Substitutions in a nanobody directed at bacterial acylphosphatase

Target, bacterial acylphosphatase: MITRFRLHIQGKVQGVFYRKSAQIHALSLNLKGWVRNLPDGSVEAEIEGDPEACQAMIQWCRQGPPMAQIRDVAVEEIPVCGDTQFIVRK

Starting nanobody (numbered sequentially, as is the target): EVQLVESGGGLVQAGESLRLSCAASGSLSNIFMTGWYRQPPGKQREGVAAIFIGDFIDYAESVKGRFAISKANAKNTVYLQMNSLRPEDTAVYYCKVDTSGASYWGQGTQVTVSS

Folding the sequences together gives this model.
């Protein structure tokens, strides 16, 4: 069973290796999708894969890399898309 | 089970240096981040320095140019060289290792910098 979620991550989350850390973590969980910086200073991601792996990734996103300060992580389940990689998107 | 043991803390005067060590016992695989956090008196734990997979390194702005993180893979050990110490660096210092399945924390080592 495959699930997909959209995440909106707010806080001190840009310039702290958030996107690179997220990519590494998602790949270790065999998740697909992408992560990007938004112009308002937040980070957006979509993650797709096994439901338990998605939940683990969401919990990691609430913690973030060492220098991040997470204010909020909004999560929305969305339709599966069939991504084959996990990339950092512009 | 994996255990992380910090050492090298102590009491020093401002301007002096300390080197912290964090040795891992047991088997660790799929390591993504090894790093140091600190908890100043009465404050939340904060990130200090980290090495990510691919040897990317990040530092808190307040320690850039003064602290250096390094690792000795053959010894399963990460180091934090702390130079030009300030009273504001006073904290319990913790090492942390993140793997795909878990995060591991050390017990902490006290660093106290007097003026």
């Amino acid at each position: 069973m495959i699930t997909r979620f959209r995440l909106h991550i707010q806080g001190k989350v840009q310039g702290v290796f958030y996107r690179k850390s997220a990519q590494i973590h998602a790949l270790s969980l065999n998740l697909k999708g992408w992560v990007r910086n938004l112009p308002d200073g937040s980070v957006e991601a979509e993650i797709e894969g096994d439901p338990e792996a998605c939940q683990a990734m969401i919990q990691w996103c609430r913690q973030g890399p060492p220098m991040a300060q997470i204010r909020d992580v909004a999560v929305e389940e969305i339709p599966v898309c069939g991504d084959t990689q996990f990339i950092v998107r512009k | 089970e994996v255990q992380l043991v910090e050492s090298g803390g102590g009491l020093v005067q401002a301007g002096e240096s300390l080197r912290l060590s964090c040795a891992a016992s047991g088997s660790l695989s799929n390591i993504f981040m090894t790093g140091w956090y600190r908890q100043p008196p009465g404050k939340q734990r904060e990130g200090v320095a980290a090495i990510f997979i691919g040897d990317f390194i990040d530092y808190a702005e307040s320690v850039k140019g003064r602290f250096a993180i390094s690792k000795a893979n053959a010894k399963n050990t990460v180091y934090l060289q702390m130079n030009s110490l300030r009273p504001e660096d006073t904290a319990v210092y913790y090492c942390k290792v993140d793997t795909s399945g878990a995060s591991y924390w050390g017990q902490g080592t006290q660093v106290t910098v007097s003026s």

All structures and binding effects described here were predicted by computation, and none is an experimental finding.

Round 1. The binder carrying Asp58→Met, Thr99→Gln and Ser100→Pro was predicted to grip the target more tightly than the starting design. In CDR2, Asp58 had rested against target Met67, whereas Met58 lay against target Val16, plausibly a better match for an uncharged side chain. In CDR3, Gln99 newly grazed target His25, and Pro100 brushed target Ile24 as well as Ser28. The backbones of binder Gly47 and Gly101 gained hydrogen bonds to target Pro66 and Ser28, respectively. The contributions could not be separated, and all three substitutions were carried forward as the parent.

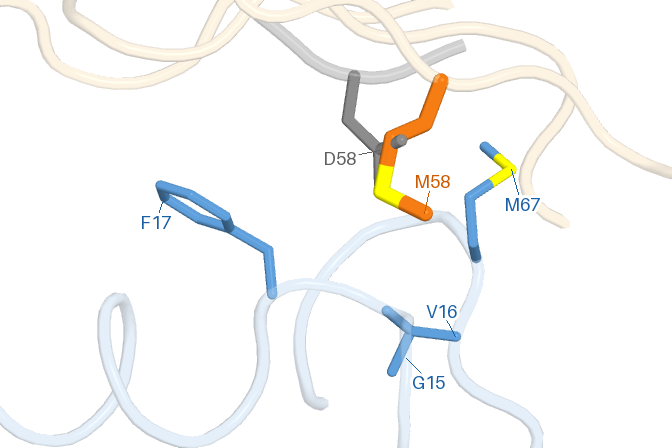
Asp58→Met near target Val16 and Met67, with the old side chain gray, the new one orange and target residues blue. Dashes in these pictures mark polar contacts in a single prediction; the text goes by what most predictions agree on, which may be fewer bonds.

Round 2. With Phe56→Ile, Tyr59→Trp and Gly101→Asp included, predicted binding tracked the parent closely. Ile56 preserved the nonpolar contact with target Phe17, and Trp59, like the tyrosine, only skimmed target Met67. Asp101 gave up the backbone hydrogen bond to target Ser28 for a slight touch on Leu29, suggesting that this bond was dispensable. The parent was kept.

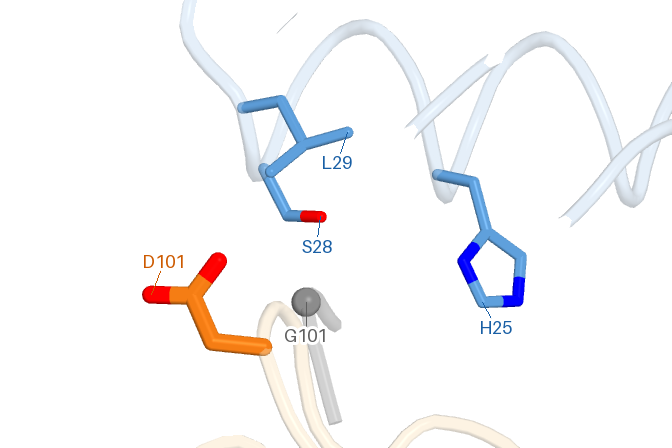
Gly101→Asp beside target His25, Ser28 and Leu29.

Round 3. Phe52→Leu and Tyr59→Pro made the binder a poorer partner in the model, and were dropped. Phe52 had lain against target Phe17, Pro65 and Pro66, while the smaller leucine only grazed target Ser21. Pro59 remained marginal to target Met67. The pose shifted, bringing binder Ile53 onto target Ile24 and binder Ala60 onto target Met67, but breaking the bond from binder Gly101 to target Ser28. Losing the ring contacts without a good replacement may have been the cost.

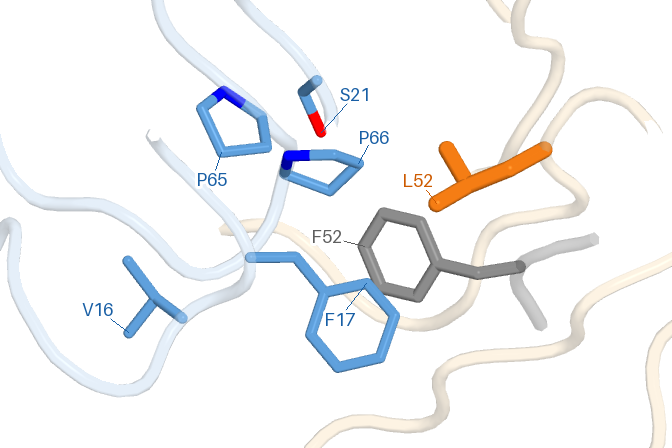
Phe52→Leu among target Phe17, Ser21, Pro65 and Pro66.

Round 4. Once Tyr59→Gln and Gly101→His were made, the modelled grip was about as tight as the parent's, and neither was adopted. Gln59 stayed peripheral. His101 exchanged the backbone bond to target Ser28 for contact with Leu29, and binder Pro100 gained a backbone hydrogen bond to target His25 and contact with Leu29. Binder Phe52, however, left target Pro65, so gains and losses may have cancelled.

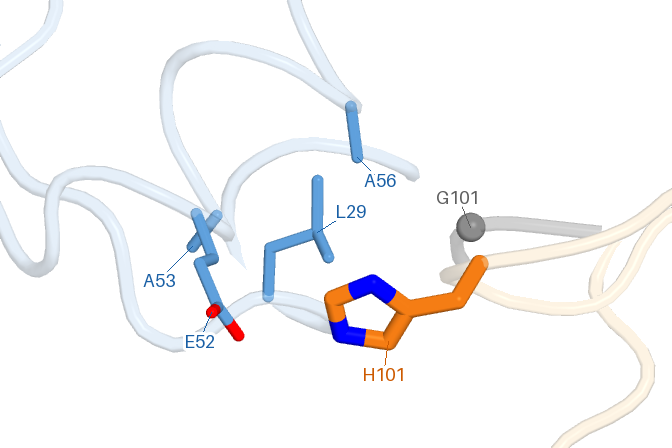
Gly101→His near target Leu29, Glu52, Ala53 and Ala56, with the old binder laid onto the new pose.

Round 5. For Phe52→Gln with Gly101→Phe, the prediction in a word was better. Gln52 traded the ring's nonpolar contacts for a hydrogen bond to target Ser21. Phe101 gave up the glycine's bond to target Ser28 and spread across Leu29, Glu52, Ala53 and Ala56, a largely nonpolar helical surface that would suit a broad ring. In the shifted pose, binder Phe56 reached target Lys20, binder Met58 moved from target Val16 to Pro66, and the backbone of binder Pro100 bonded to target His25. Both substitutions entered the parent.

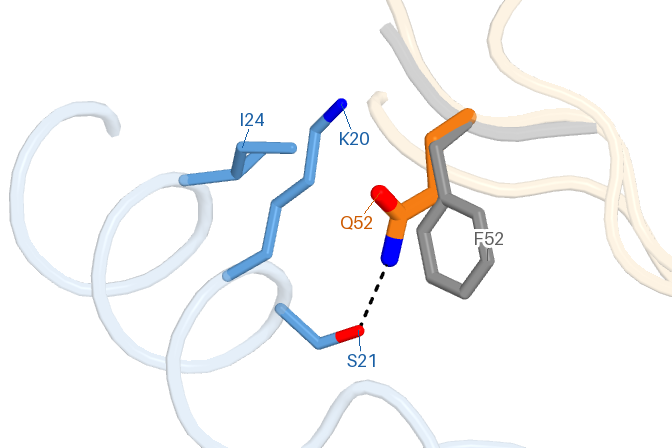
Phe52→Gln near target Lys20, Ser21 and Ile24, with the old binder laid onto the new pose.

Round 6. For Pro100→Thr and Phe101→His, the model expected binding to fall sharply. Thr100 lost the backbone bond to target His25 and only brushed Leu29 and Ala56, while the more polar His101 made faint contact with target Glu52 and Ala56. A new hydrogen bond from binder Ser103 to target Gln63 apparently could not offset the loosened CDR3. The parent stood.

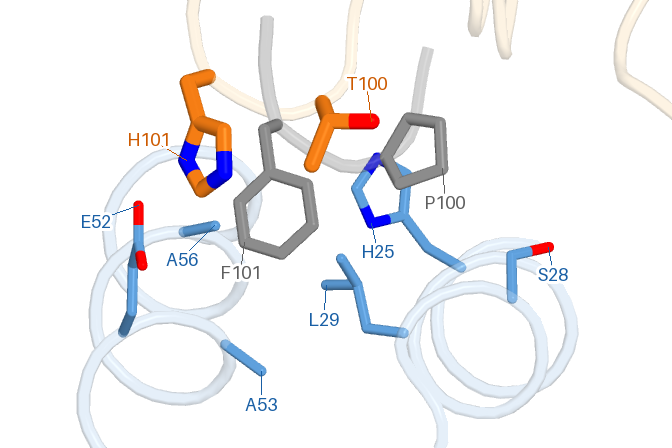
Pro100→Thr and Phe101→His facing target His25, Ser28, Leu29, Glu52, Ala53 and Ala56.

Round 7. The form with Gln52→Phe, Phe56→Tyr and Pro100→Ala was predicted to hold the target less tightly, and was set aside. Phe52 regained target Phe17 and Pro65 but could not hydrogen-bond to Ser21. Tyr56 kept the earlier contacts. Ala100 retained the bond to target His25 but lost Ser28, and binder Met58 left target Pro66. Any of these losses could have contributed.

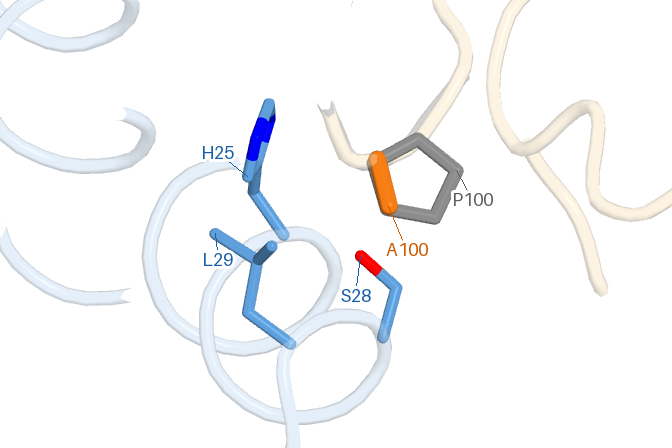
Pro100→Ala beside target His25, Ser28 and Leu29.

Round 8. With Phe56→Glu and Pro100→Arg present, the binder was expected to underperform the parent by a wide margin. Glu56 formed a salt bridge with target Lys20 but left Phe17. Arg100 bonded to the backbone of target Ser28 and still met Leu29, but lost the bond to His25. The new polar pairings may not have repaid the cost of stripping water from charged groups, and both substitutions were discarded.

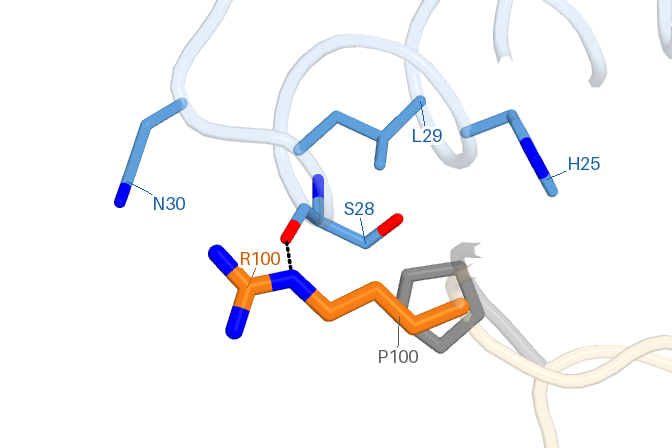
Pro100→Arg near target His25, Ser28, Leu29 and Asn30.

Round 9. Ile53→Leu and Ser103→Asp left computed binding essentially unchanged. Before and after, binder residue 53 just reached target Ile24 and binder residue 103 just reached target Gln63, consistent with both sitting at the rim of the interface. The parent was retained.

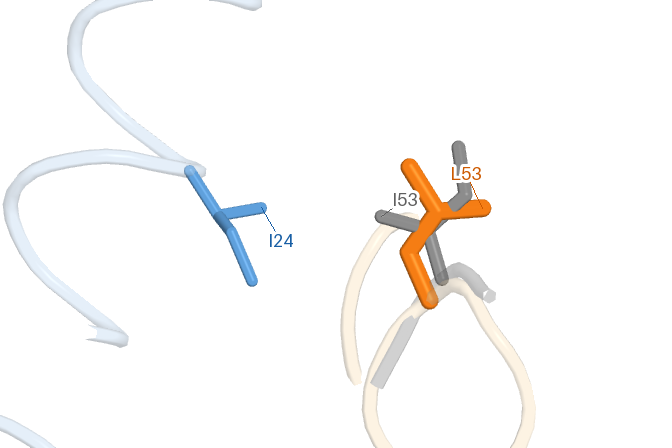
Ile53→Leu next to target Ile24.

Round 10. Once Phe32→Tyr, Phe56→Tyr and Phe101→Leu were made, the predicted grip was far looser than the parent's. In CDR1, Tyr32 kept target Ile24 but lost His25, and in CDR2, Tyr56 kept target Phe17 but lost Lys20. Leu101 held only target Leu29, suggesting that a smaller nonpolar side chain could not span the surface out to Ala53 and Ala56. None was carried forward.

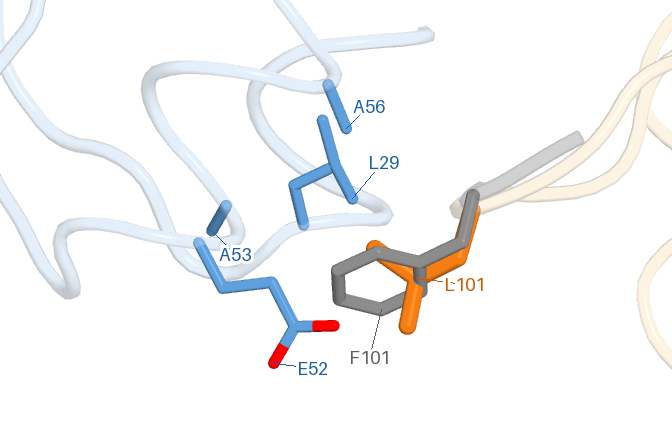
Phe101→Leu against target Leu29, Glu52, Ala53 and Ala56.

Round 11. Ile53→Phe with Phe56→Ile was, in a word, neutral for predicted binding. The larger Phe53 settled against target Ser21 and Ile24, but Ile56 kept only target Phe17, losing Lys20, and binder Met58 left target Pro66. Contact seemed to have been redistributed without net benefit, and the parent stayed.

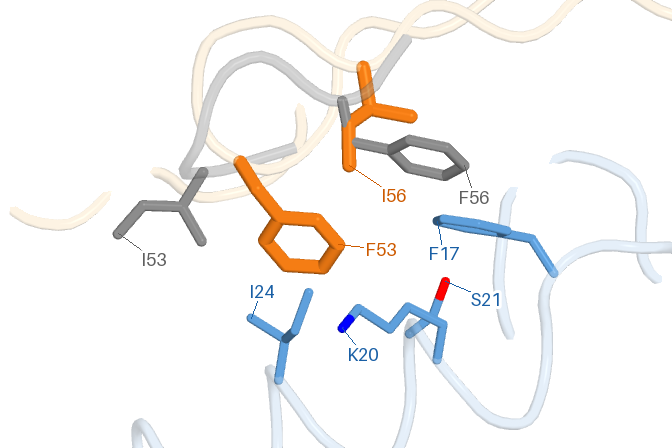
Ile53→Phe and Phe56→Ile near target Phe17, Lys20, Ser21 and Ile24.

Round 12. For Phe32→Tyr, Phe56→Leu and Tyr59→Trp, the model expected binding to fall. Tyr32 maintained contact with target Ile24 and His25 and added a hydrogen bond to His25. Leu56 lost target Lys20 and scarcely reached Phe17, and Trp59 remained peripheral. The added bond was thus no guarantee of improvement, though the contacts did not single out a cause. The set was dropped.

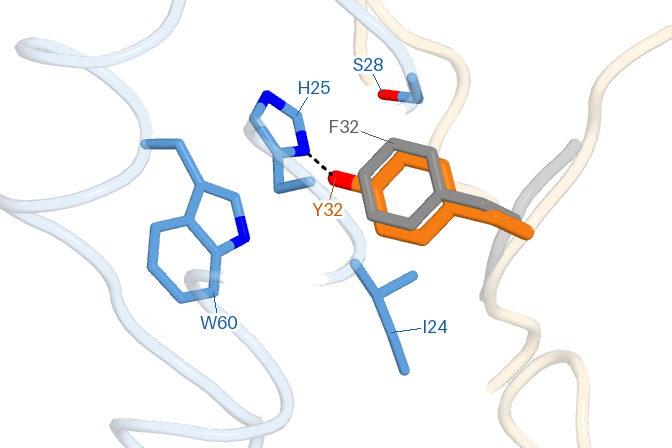
Phe32→Tyr among target Ile24, His25, Ser28 and Trp60.

Round 13. The binder bearing Lys96→Tyr and Pro100→Ser was predicted to grip far less tightly, and was not kept. Tyr96 lay against target Gln63 without the lysine's hydrogen bond. Ser100 bonded to target Ser28 but lost His25 and Leu29, and binder Phe56 left target Lys20. Binder Tyr37 and Asp98 gained hydrogen bonds to target Gln63 and His25, respectively, which apparently did not replace what the lysine and proline had provided.

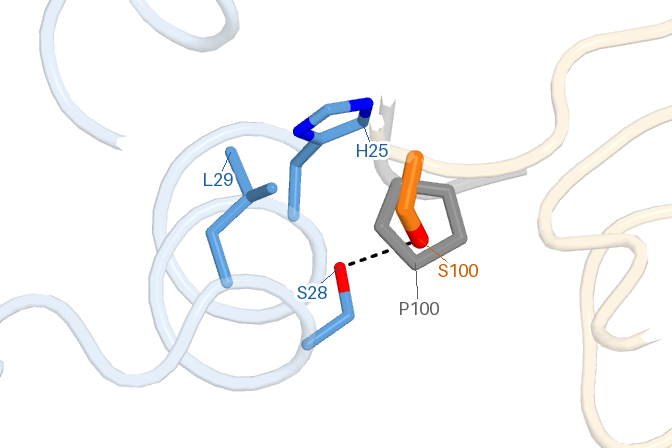
Pro100→Ser beside target His25, Ser28 and Leu29.

Round 14. With Asp98→Trp, Phe101→Leu and Ser103→Gly included, the binder fell far behind the parent in the model. Trp98 reached target Pro66, where the aspartate had only grazed Trp60, and Gly103 lost a faint contact with target Gln63. Leu101 merely skimmed target Leu29, Glu52 and Ala56, again pointing to a need for the phenyl ring. The parent was unchanged.

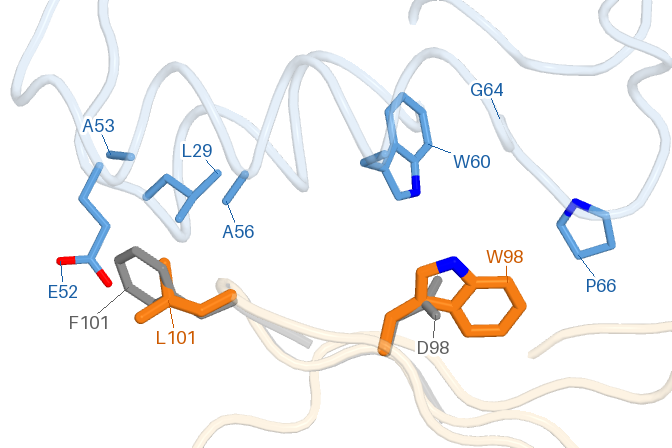
Asp98→Trp and Phe101→Leu with target Leu29, Ala56, Trp60 and Pro66.

Round 15. Phe32→Leu and Phe56→Tyr made the binder a far better partner in the model, and the pair became the parent. Leu32 lay against target His25 and Ser28, where the phenylalanine had met Ile24 and His25. Tyr56 made no lasting target contact, giving up Phe17 and Lys20. A compact side chain at binder position 32 may have fitted the helix better, but the leucine was never tested alone, and the contacts did not explain so large a gain.

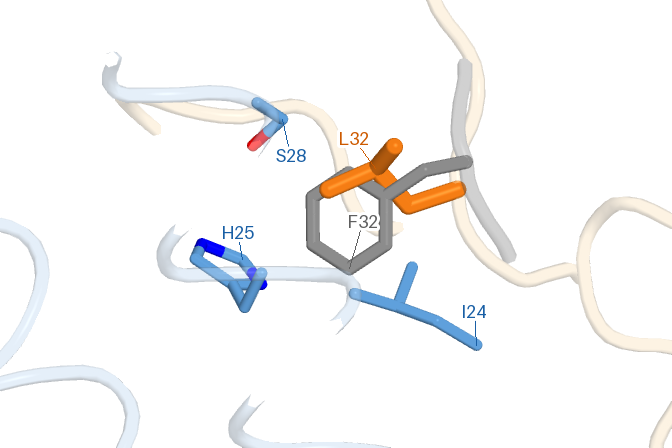
Phe32→Leu against target Ile24, His25 and Ser28.

Round 16. Once Pro100→Ala and Phe101→Thr were made, the modelled grip was far looser than the new parent's. Ala100 still met target Ser28 and Leu29 but lacked the backbone bond to His25. Thr101, probably too short and polar for the patch, only brushed target Leu29 and Ala56. Neither was retained.

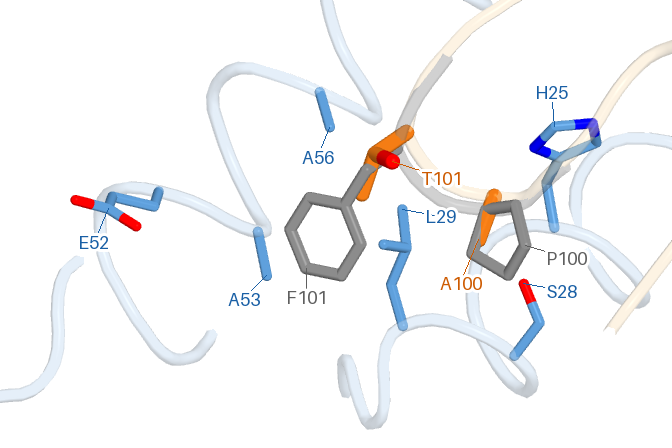
Pro100→Ala and Phe101→Thr facing target His25, Ser28, Leu29 and Ala56.

Round 17. For Leu32→Trp, Pro100→Arg and Phe101→Ser, the predicted verdict was far worse. The pose shifted, with Trp32 against target His25, Ala56 and Trp60, Arg100 touching target Ala56 and bonded to the Glu52 backbone, and Ser101 out of steady contact. Binder Ile53 gained target His25, and binder Tyr56 gained target Lys20 and Ile24. However, binder Met33 left target Pro66 and binder Lys96 lost its bond to target Gln63. The new contacts seemed a poor exchange for the old, and the parent stood.

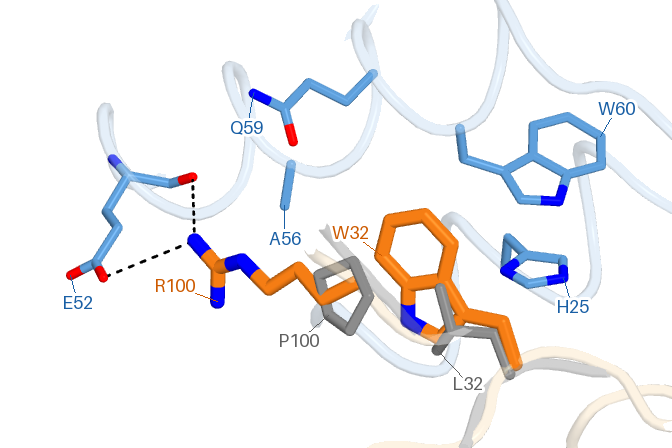
Leu32→Trp and Pro100→Arg near target His25, Glu52, Ala56 and Trp60, with the old binder laid onto the new pose.

Round 18. For Pro100→Ala and Phe101→Gly, the model expected binding to drop steeply. Ala100 kept only target Ser28, and Gly101, having no side chain, left the nonpolar patch around target Leu29 and Ala56 largely uncovered. A new contact between binder Asp98 and target His25 apparently did not compensate, and the pair was discarded.

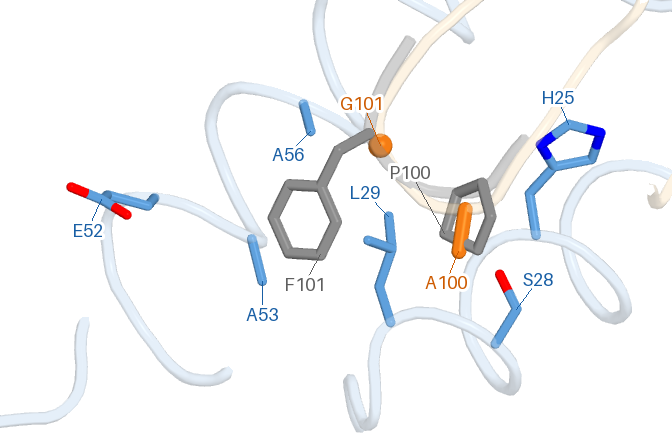
Pro100→Ala and Phe101→Gly facing target His25, Ser28, Leu29 and Ala56.

Round 19. The form with Ala50→Arg and Asp98→Ser was predicted to bind far less tightly, and could not be placed reliably on the target. In the parent, Ala50 had sat against target Pro66 and Asp98 had only grazed target Trp60. A long, charged arginine may have crowded the Pro66 loop, but without a dependable pose this remained conjecture. The parent was kept.

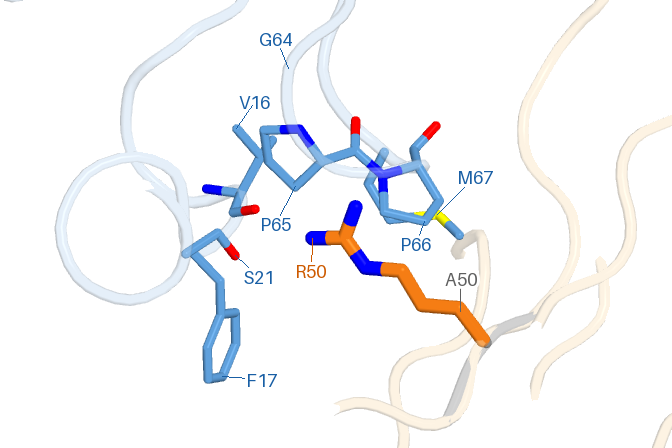
Ala50→Arg near target Phe17, Pro65, Pro66 and Met67, with the variant laid onto the parent's pose.

The best design was that of round 15, combining Phe32→Leu, Phe52→Gln, Phe56→Tyr, Asp58→Met, Thr99→Gln, Ser100→Pro and Gly101→Phe. It was predicted to bind far better than the starting nanobody, with a confidently modelled interface.

Final sequence: EVQLVESGGGLVQAGESLRLSCAASGSLSNILMTGWYRQPPGKQREGVAAIQIGDYIMYAESVKGRFAISKANAKNTVYLQMNSLRPEDTAVYYCKVDQPFASYWGQGTQVTVSS

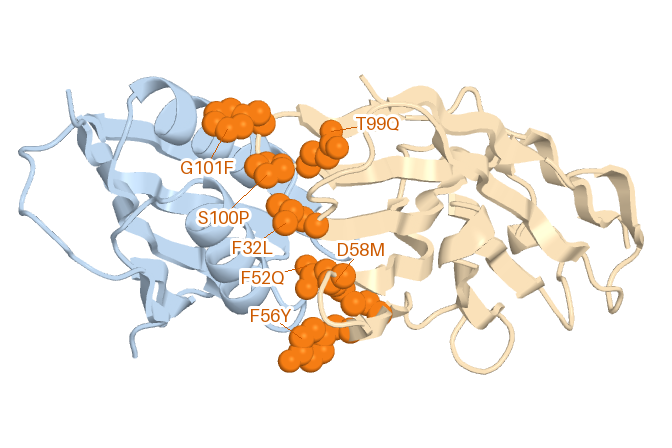
The final complex, with the target pale blue, the binder pale orange and side chains that differ from the start as orange spheres.

Overall, the predictions favored close coverage of the target's helices by CDR3. They favored phenylalanine at binder position 101, spanning target Leu29, Glu52, Ala53 and Ala56, and proline at binder position 100, meeting target Ser28 and Leu29 with its backbone bonded to His25. Every variant that replaced either residue fared worse, although always alongside other substitutions. On the same face, leucine at binder position 32, against target His25 and Ser28, appeared preferable to an aromatic ring.

At the target's Pro66 and Met67 loop, the favored arrangement was a largely nonpolar surface formed by binder Met33, Tyr37, Ala50 and Met58. It was complemented by hydrogen bonds from binder Gln52 to target Ser21 and from binder Lys96 to target Gln63. Binder positions 53, 59 and 103 showed no clear preference, and position 56 needed no target contact. The predictions argued against smaller or polar replacements for binder Phe101, against giving up binder Pro100 for new polar contacts and, more tentatively, against bulk and charge at binder position 50.